The target is gamma-glutamylcyclotransferase from Sordariomycetes, possibly a single domain of it.

Target sequence: MLYFAFGSNLSLQQMSKRCPQSRFIGRAILPDYRWQINQRGYANVVQCCGSSVHGLVYLLEAADEVSLDRSEGVGIGAYSKDYCDVLLYPAAVELQKQPDQVRSAIDGDQQGAHPPEQRPHLQENTLVYLSTHYIKPGAPHEEYIHRINTGIRDAVSLGVPPAFFENAVRPLVPSELEG

Starting minibinder: MIFREGGFSRRDERRLERMIEERLERLEELLENPNGSPEDAREISELWREIRELRKELKRSKKQ

Modelled complex:
């Protein structure tokens, strides 16, 4: 199952713990959605004509999806599972690894040069955890701020444009010290 | 979009693929611009819709 992450699961460390059998595939764009912090204090995406959300795509094994359903609170309605079309930029095959291995690979690249991305394509039916119920804006939980900032750093290292975070996320989520 | 009668040829498939590719290229350009206008936002939504429609047409042509 292909899965689009836009919140704290941009953190490779967090994904390695939640989804140890998953594999990073590449960065992606979810068109016609906007990013928010909702009233529950966590990231969400809401349909919004002309807006876009950038994130990462992972390939989940069945056990990983079960783990994500639990951590996303699907059983209590915190988030629901939806299936969206995304514009996928597959990473070079050498980076399409389990999250902890991806972390090690990008740490070894001192010049910030990444292997070239592959040609983008429309990826249908990508799993997204979102809420249509909790769509009122809110402030981020203090503990979430650290997790999302870790995820932002990893996503930028994996090719997500920093400008997306500066324009869509930073108005709602402060950077950490020095960042 | 309405297909012409008489089915699809390999030439028609290449045309659809080119139309998709052109729209993807324009869409990528707009999505990389962090300070898009309201006109850009409308263009993004229209391009995305057109790409999805063209892909449906291409899938239909490959079944013939």
């Amino acid at each position: 199952m292909l899965y689009f992450a836009f919140g704290s699961n941009l953190s490779l460390q967090q994904m390695s713990k939640r989804c140890p059998q998953s594999r990073f595939i590449g960065r992606a764009i979810l068109p016609d959605y906007r990013w928010q912090i909702n009233q529950r204090g966590y990231a969400n995406v809401v349909q919004c004509c002309g807006s876009s959300v950038h994130g990462l795509v992972y390939l989940l094994e069945a056990a990983d999806e079960v783990s994500l359903d639990r951590s996303e609170g699907v059983g209590i309605g915190a988030y629901s599972k939806d299936y969206c079309d995304v514009l996928l930029y597959p990473a070079a095959v050498e980076l399409q690894k389990q999250p902890d291995q991806v972390r090690s690979a990008i740490d070894g690249d001192q010049q910030g040069a990444h292997p070239p991305e592959q040609r983008p394509h429309l990826q249908e039916n990508t799993l997204v955890y979102l809420s249509t119920h909790y769509i009122k804006p809110g402030a981020p939980h203090e503990e979430y701020i650290h997790r999302i900032n870790t995820g932002i750093r990893d996503a930028v290292s994996l090719g997500v444009p920093p400008a997306f975070f500066e324009n869509a996320v930073r108005p709602l989520v402060p950077s950490e010290l020095e960042g | 979009m309405i297909f012409r009668e008489g089915g699809f040829s390999r030439r028609d498939e290449r045309r659809l693929e080119r139309m998709i590719e052109e729209r993807l290229e324009r869409l990528e350009e707009l999505l990389e611009n962090p300070n898009g206008s309201p006109e850009d936002a409308r263009e993004i939504s229209e391009l995305w819709r057109e790409i999805r429609e063209l892909r449906k047409e291409l899938k239909r042509s490959k079944k013939q």

All structures and effects on binding described here are computed predictions, not laboratory measurements.

The first variant is L24I/A41M, with one swap in each binder helix. The starting design has no reliable pose, so neither old residue has contacts to report. The predicted consequence is greatly strengthened binding. Ile24 in helix 1 rests against target Leu87, and Met41 in helix 2 covers target Gly50. Either or both may improve the nonpolar fit. This becomes the parent sequence, the best design so far, on which new swaps are made.

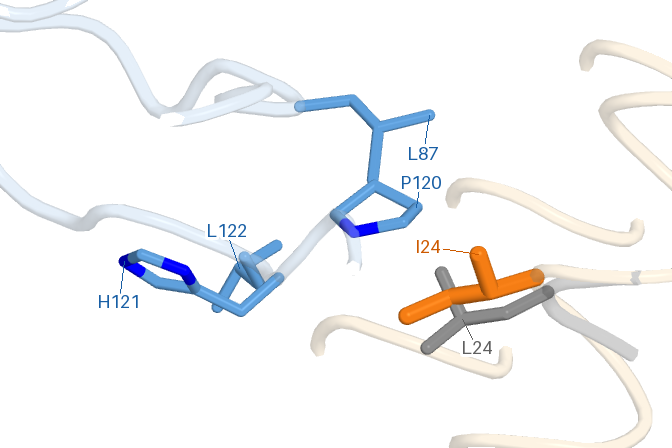
L24I beside target Leu87 and Leu122, with the old side chain gray, the new one orange and target residues blue. Throughout, dashed lines are the polar contacts of just the one model drawn; the text goes by what most predictions agree on, which may be fewer bonds.

I24L/E28K/M41L/R52W changes both of those residues, along with Glu28, which hydrogen-bonds to target Tyr89, and Arg52, which forms a salt bridge with target Asp85. Swap these in and the binder ends up far weaker in the prediction. It has no dependable placement, and with four contacts altered together, no single swap can be blamed.

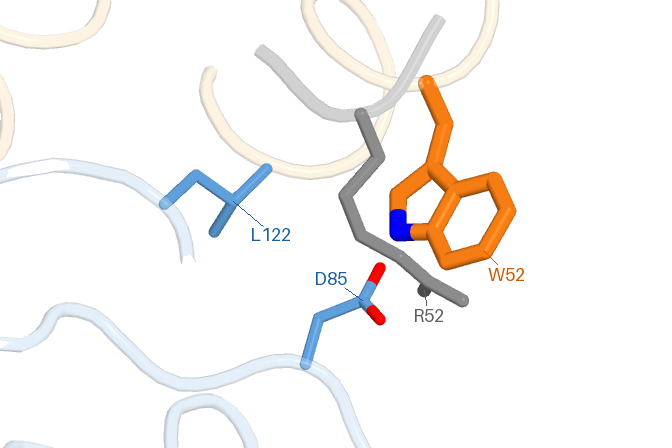
R52W with target Asp85 and Leu122.

W48Y replaces the helix 2 tryptophan that lies against target Pro31, Asp85, Val86, Leu87 and Leu122. The computed reading is a probable large loss in affinity. No clear pose remains, which suggests that tyrosine's smaller ring and polar hydroxyl are a poor substitute for the broad indole on this mostly nonpolar patch.

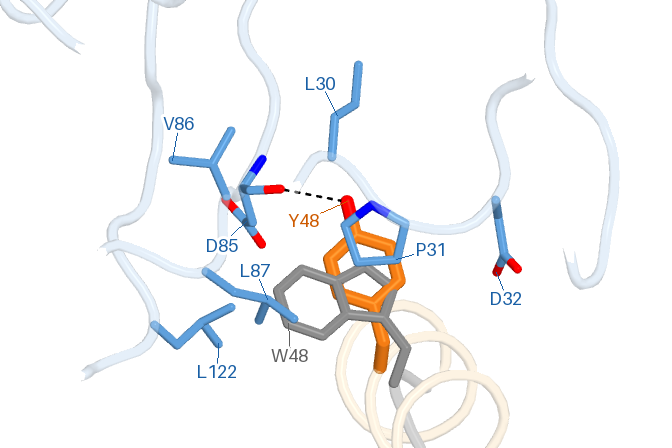
W48Y among target Pro31, Asp85, Val86, Leu87 and Leu122.

E28D/K59F shortens the glutamate touching target Tyr89 and removes the lysine paired with target Glu124. Against the target, this variant is predicted to perform far worse than the parent sequence. Its position is uncertain. Aspartate may fall short of the tyrosine, and phenylalanine cannot form a salt bridge, but the effects are not separated.

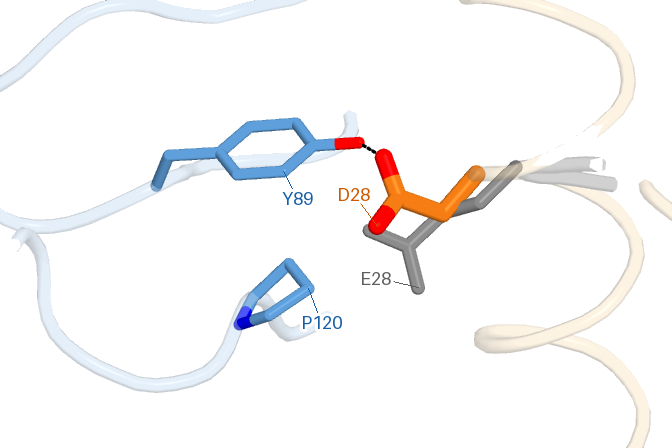
E28D with target Tyr89 and Pro120.

M41L/K59Y alters the helix 2 residues that meet target Gly50 and Glu124. In the modelling, it appears to compromise binding severely. The binder finds no settled site. Branched leucine might fit over the glycine less well than flexible methionine, or tyrosine might sit poorly beside the glutamate.

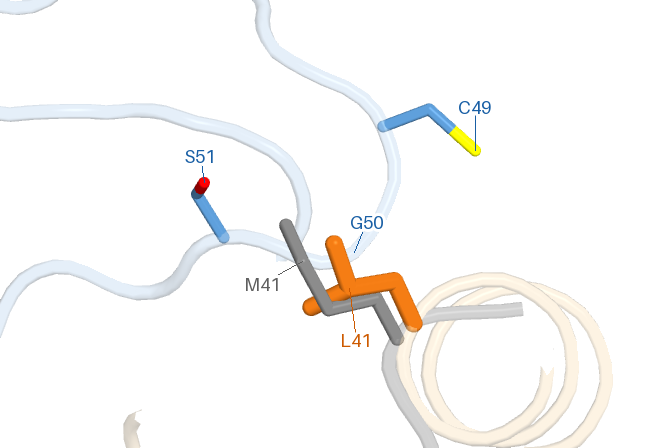
M41L with target Cys49, Gly50 and Ser51.

E21Q/W48F neutralizes Glu21, the salt-bridge partner of target Arg119, and shrinks the ring spanning the patch from target Pro31 to Leu122. The binder carrying it is expected to underperform the parent sequence. Gln21 only grazes the arginine, while Phe48 retains just target Pro31 and Leu87. Binder Leu31 and Ile44 lose target Ile29 and Gly50 respectively, though Arg52 gains packing against target Asp85. Reduced ring coverage is a plausible cause, but it is not isolated here.

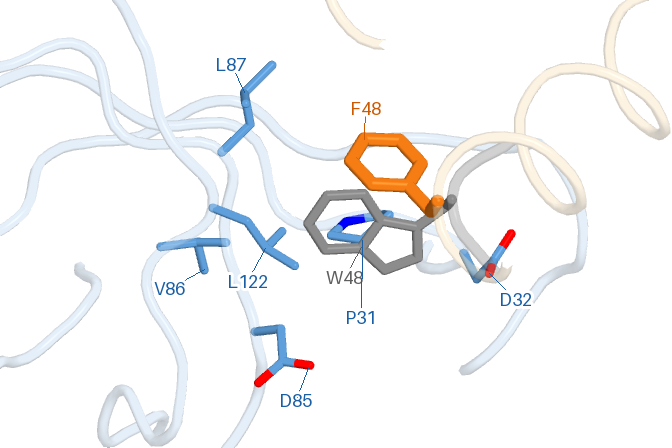
W48F among target Pro31, Asp85, Val86, Leu87 and Leu122.

K59H changes only the lysine that pairs with target Glu124. The computed consequence is greatly weakened binding. His59 makes no lasting contact, binder Arg55 takes over the salt bridge, and Trp48 loses target Asp85 and Val86. A shift of helix 2 that unseats the tryptophan may matter more than the missing charge itself.

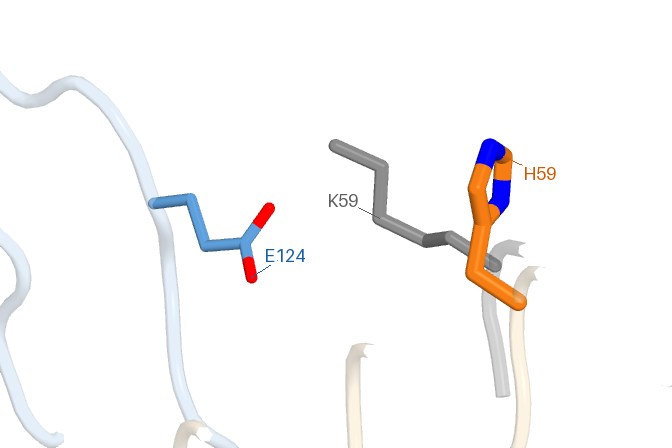
K59H with target Glu124.

R52Q replaces the arginine bridged to target Asp85. Make this swap and the design ends up a stronger predicted binder. Gln52 hydrogen-bonds to the same aspartate and also leans on target Leu122. The shorter, neutral side chain seems to keep a polar partner while fitting more snugly. R52Q joins the parent sequence.

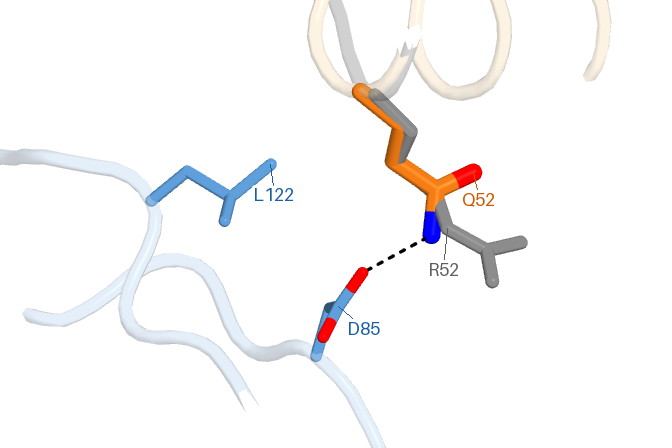
R52Q with target Asp85 and Leu122.

I24V/Q52R/R55D/K59Q reverses that swap and trims the isoleucine on target Leu87. It also replaces Arg55, which skims target Leu122 and Glu124, and Lys59, that glutamate's partner. The prediction reads as a probable steep loss in affinity. Val24 keeps its contact and Arg52 regains its salt bridge, but Gln59 is disengaged. Asp55 touches target Leu122 while placing negative charge near Glu124. Binder Trp48 gains target Ile29 but loses Asp85, Val86 and Leu122. Charge repulsion and a displaced tryptophan may both contribute.

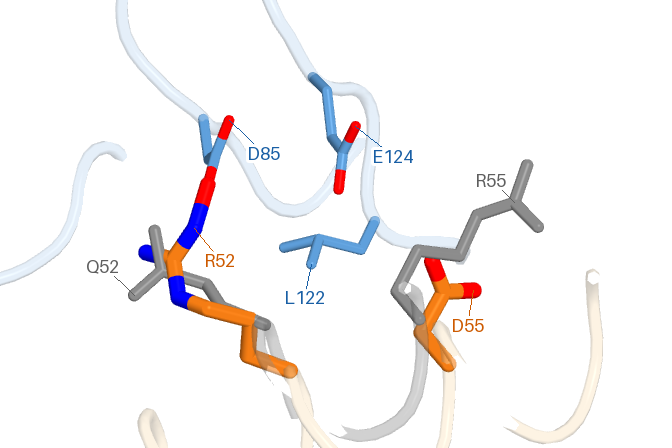
Q52R/R55D with target Asp85, Leu122 and Glu124.

I2S/E5Y/L31I/G36K changes three loop residues with no stable target contact, plus Leu31 in helix 1, which touches target Ile29. This variant is modelled to perform better than the parent sequence. Ile31 keeps that contact, the loop residues remain uninvolved, and Met41 now also reaches target Ser51. Subtly better packing is possible, but the contacts do not reveal which swap helps. All four are carried forward.

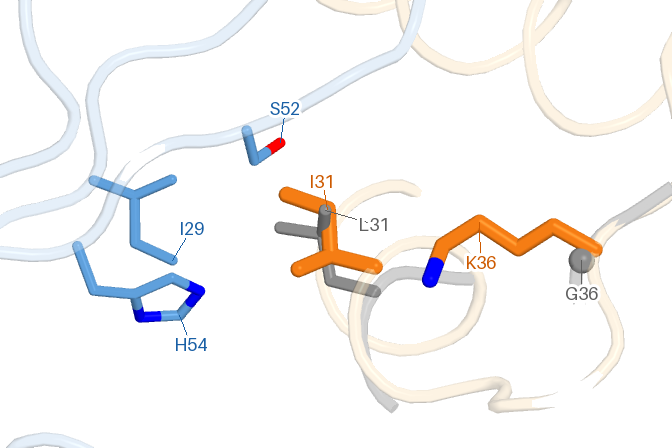
L31I/G36K with target Ile29, Ser52 and His54.

E21I puts a nonpolar residue in place of the glutamate paired with target Arg119. By the prediction, it appears to be neutral. Ile21 only brushes the arginine, and binder Arg55 settles against target Leu122. The salt bridge seems dispensable, perhaps because water competes for both charges. The parent sequence is unchanged.

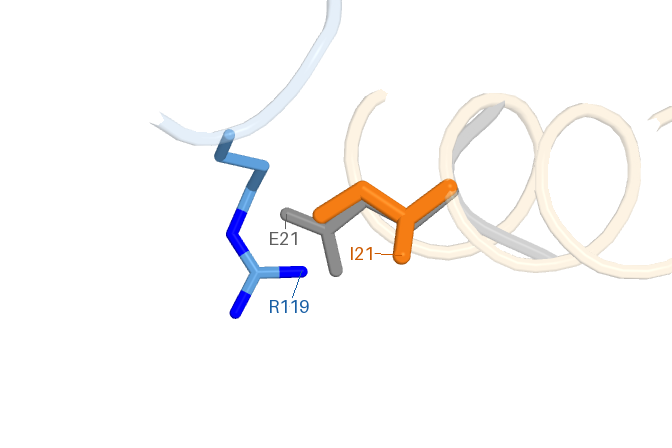
E21I with target Arg119.

S45N/W48K replaces the serine hydrogen-bonded to target Asp32 and the tryptophan on the patch around target Leu87. With these swaps, the binder falls far below the parent sequence in predicted binding. No trustworthy pose emerges. A charged, flexible lysine probably cannot stand in for the indole, consistent with the other Trp48 swaps, though Asn45 may add to the cost.

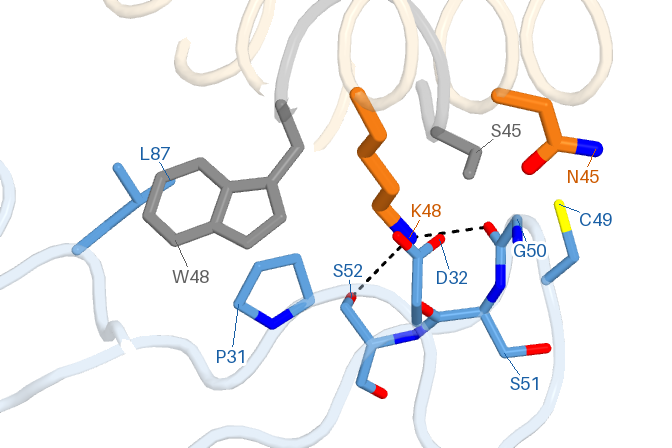
S45N/W48K with target Pro31, Asp32, Gly50 and Leu87.

R55H exchanges the arginine lightly touching target Leu122 and Glu124. The expected consequence is preserved binding. His55 rests on that leucine, and binder Lys59 gains packing against the glutamate. These contacts seem to add little net benefit, and the swap is not kept.

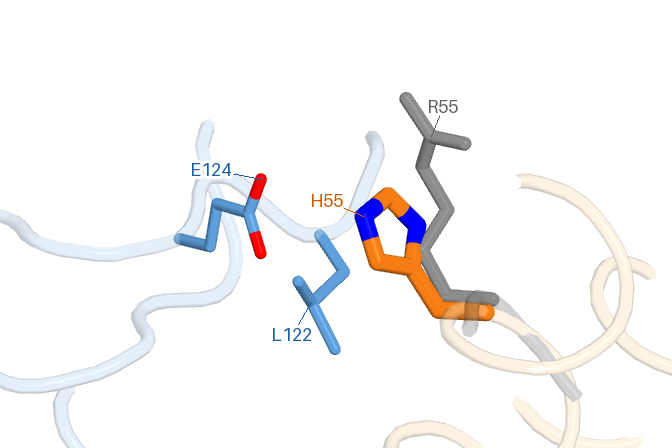
R55H with target Leu122 and Glu124.

E21D/I31Q shortens the partner of target Arg119 and makes the residue on target Ile29 polar. Swap in both and the binder comes out weaker in the model. Asp21 has no consistent contact, and Gln31 trades its packing for a hydrogen bond to target Ser52. Since E21I gave up the salt bridge without penalty, the lost nonpolar contact at binder position 31 is the likelier cause.

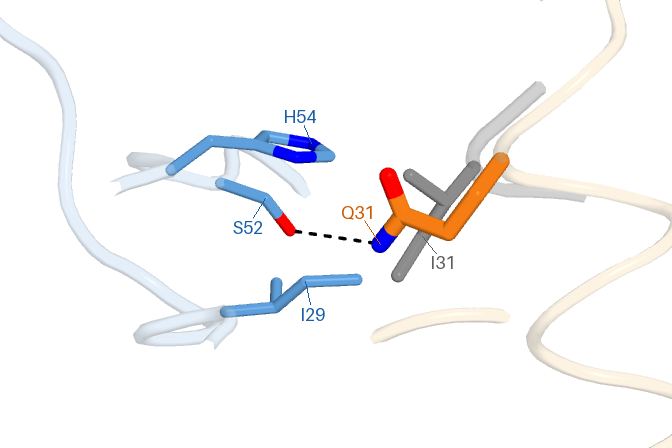
I31Q with target Ile29, Ser52 and His54.

E21Q/I24N/L27F/K59R alters the partners of target Arg119 and Glu124, along with Ile24, which sits on target Leu87, and Leu27, which just reaches it. The modelled verdict is probably a major loss in affinity. The binder cannot be placed with confidence. Polar asparagine or bulky phenylalanine may spoil the fit around the target leucine, although neither is tested alone.

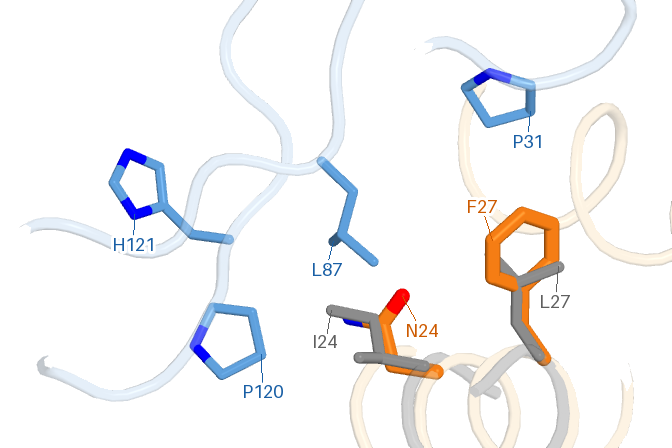
I24N/L27F, laid onto the earlier design's pose, with target Pro31, Leu87, Pro120 and His121.

R55W/K59L removes two positive charges, the arginine skirting target Leu122 and Glu124 and the lysine bridged to the latter. Against the target, the variant is predicted to perform on par with the parent sequence. Trp55 lies against both target residues, while Leu59 scarcely meets the glutamate. Added packing may offset the lost salt bridge, or the bridge may be worth little. Neither swap is retained.

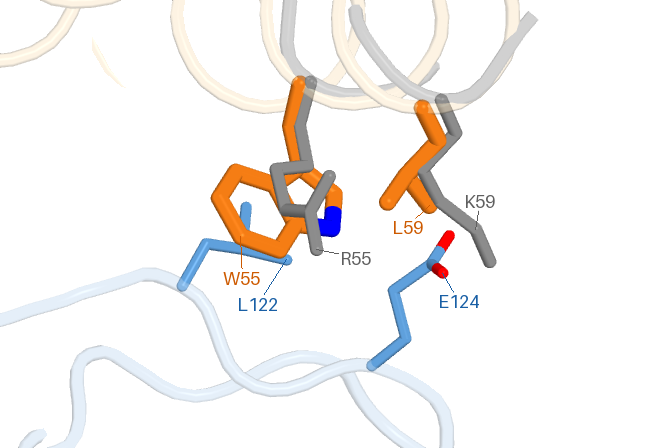
R55W/K59L with target Leu122 and Glu124.

E21Q/E28R/S45G/K59R changes the polar partners of target Arg119, Tyr89, Asp32 and Glu124, respectively. As computed, it appears to impair binding sharply. Arg28 still lies against the tyrosine but makes no hydrogen bond, and the other three make only glancing contacts. Binder Glu32 picks up target Arg27 and Tyr89, Trp48 trades target Leu87 for Asp32, and binder Ile51 and Gln52 leave target Leu122. The new polar contacts apparently do not repay the lost bonds and packing.

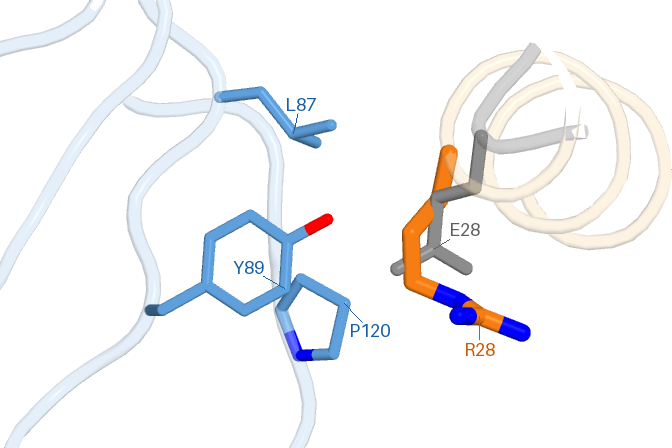
E28R with target Leu87, Tyr89 and Pro120.

E21D/E28A/M41N/S45A shortens the side chains meeting target Arg119, Tyr89, Gly50 with Ser51, and Asp32. The binder carrying it is predicted to trail the parent sequence by a wide margin. All four new residues touch the target faintly at most. Binder Ile24, Leu27 and Glu32 gain contacts, but Trp48 loses target Val86, and Ile51 and Gln52 lose target Leu122. Helix 2 probably sits less well without its supporting contacts.

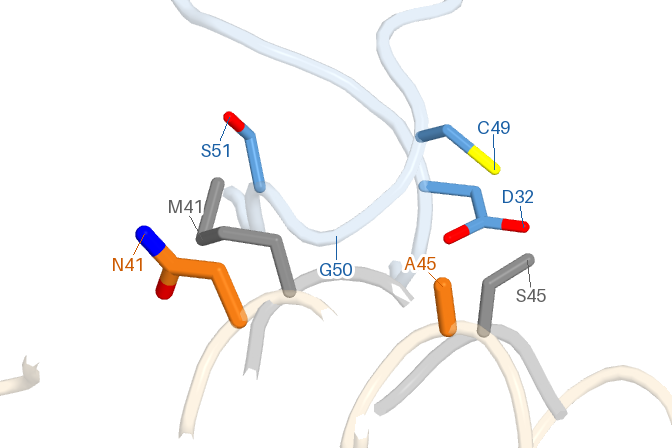
M41N/S45A with target Asp32, Cys49, Gly50 and Ser51.

The best design overall carries I2S/E5Y/L24I/L31I/G36K/A41M/R52Q. It has a confidently modelled interface and far better predicted binding than the start.

Final sequence: MSFRYGGFSRRDERRLERMIEERIERLEELIENPNKSPEDMREISELWREIQELRKELKRSKKQ

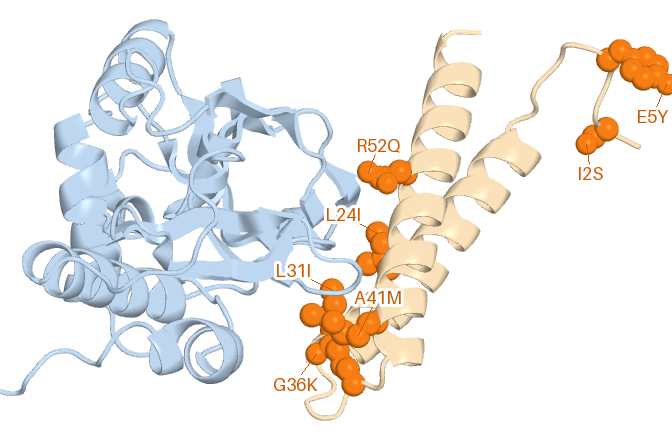
The whole final complex, with the target pale blue, the binder pale orange and side chains that differ from the start as orange spheres.

The predictions favor a binder centered on Trp48, spread across target Pro31, Asp85, Val86, Leu87 and Leu122. Around it they favor nonpolar support: Ile24 on target Leu87, Ile31 on target Ile29, Met41 and Ile44 over target Gly50, and Ile51 on target Leu122. The preferred hydrogen-bonding residues are Gln52, rather than arginine, for target Asp85, Glu28 for target Tyr89, and Ser45 for target Asp32. Of these binder positions, only 48 and 52 are tested by single swaps, and 44 and 51 are never varied.

Binder positions 21 and 55 are more permissive. Lys59 pairs with target Glu124 and can give way to leucine alongside Trp55, though histidine there is costly. The predictions disfavor any of the tested replacements for Trp48 and, on the evidence of combined swaps, polar residues at binder positions 24, 31 or 41, loss of the hydrogen bonds at 28 and 45, and negative charge beside target Glu124.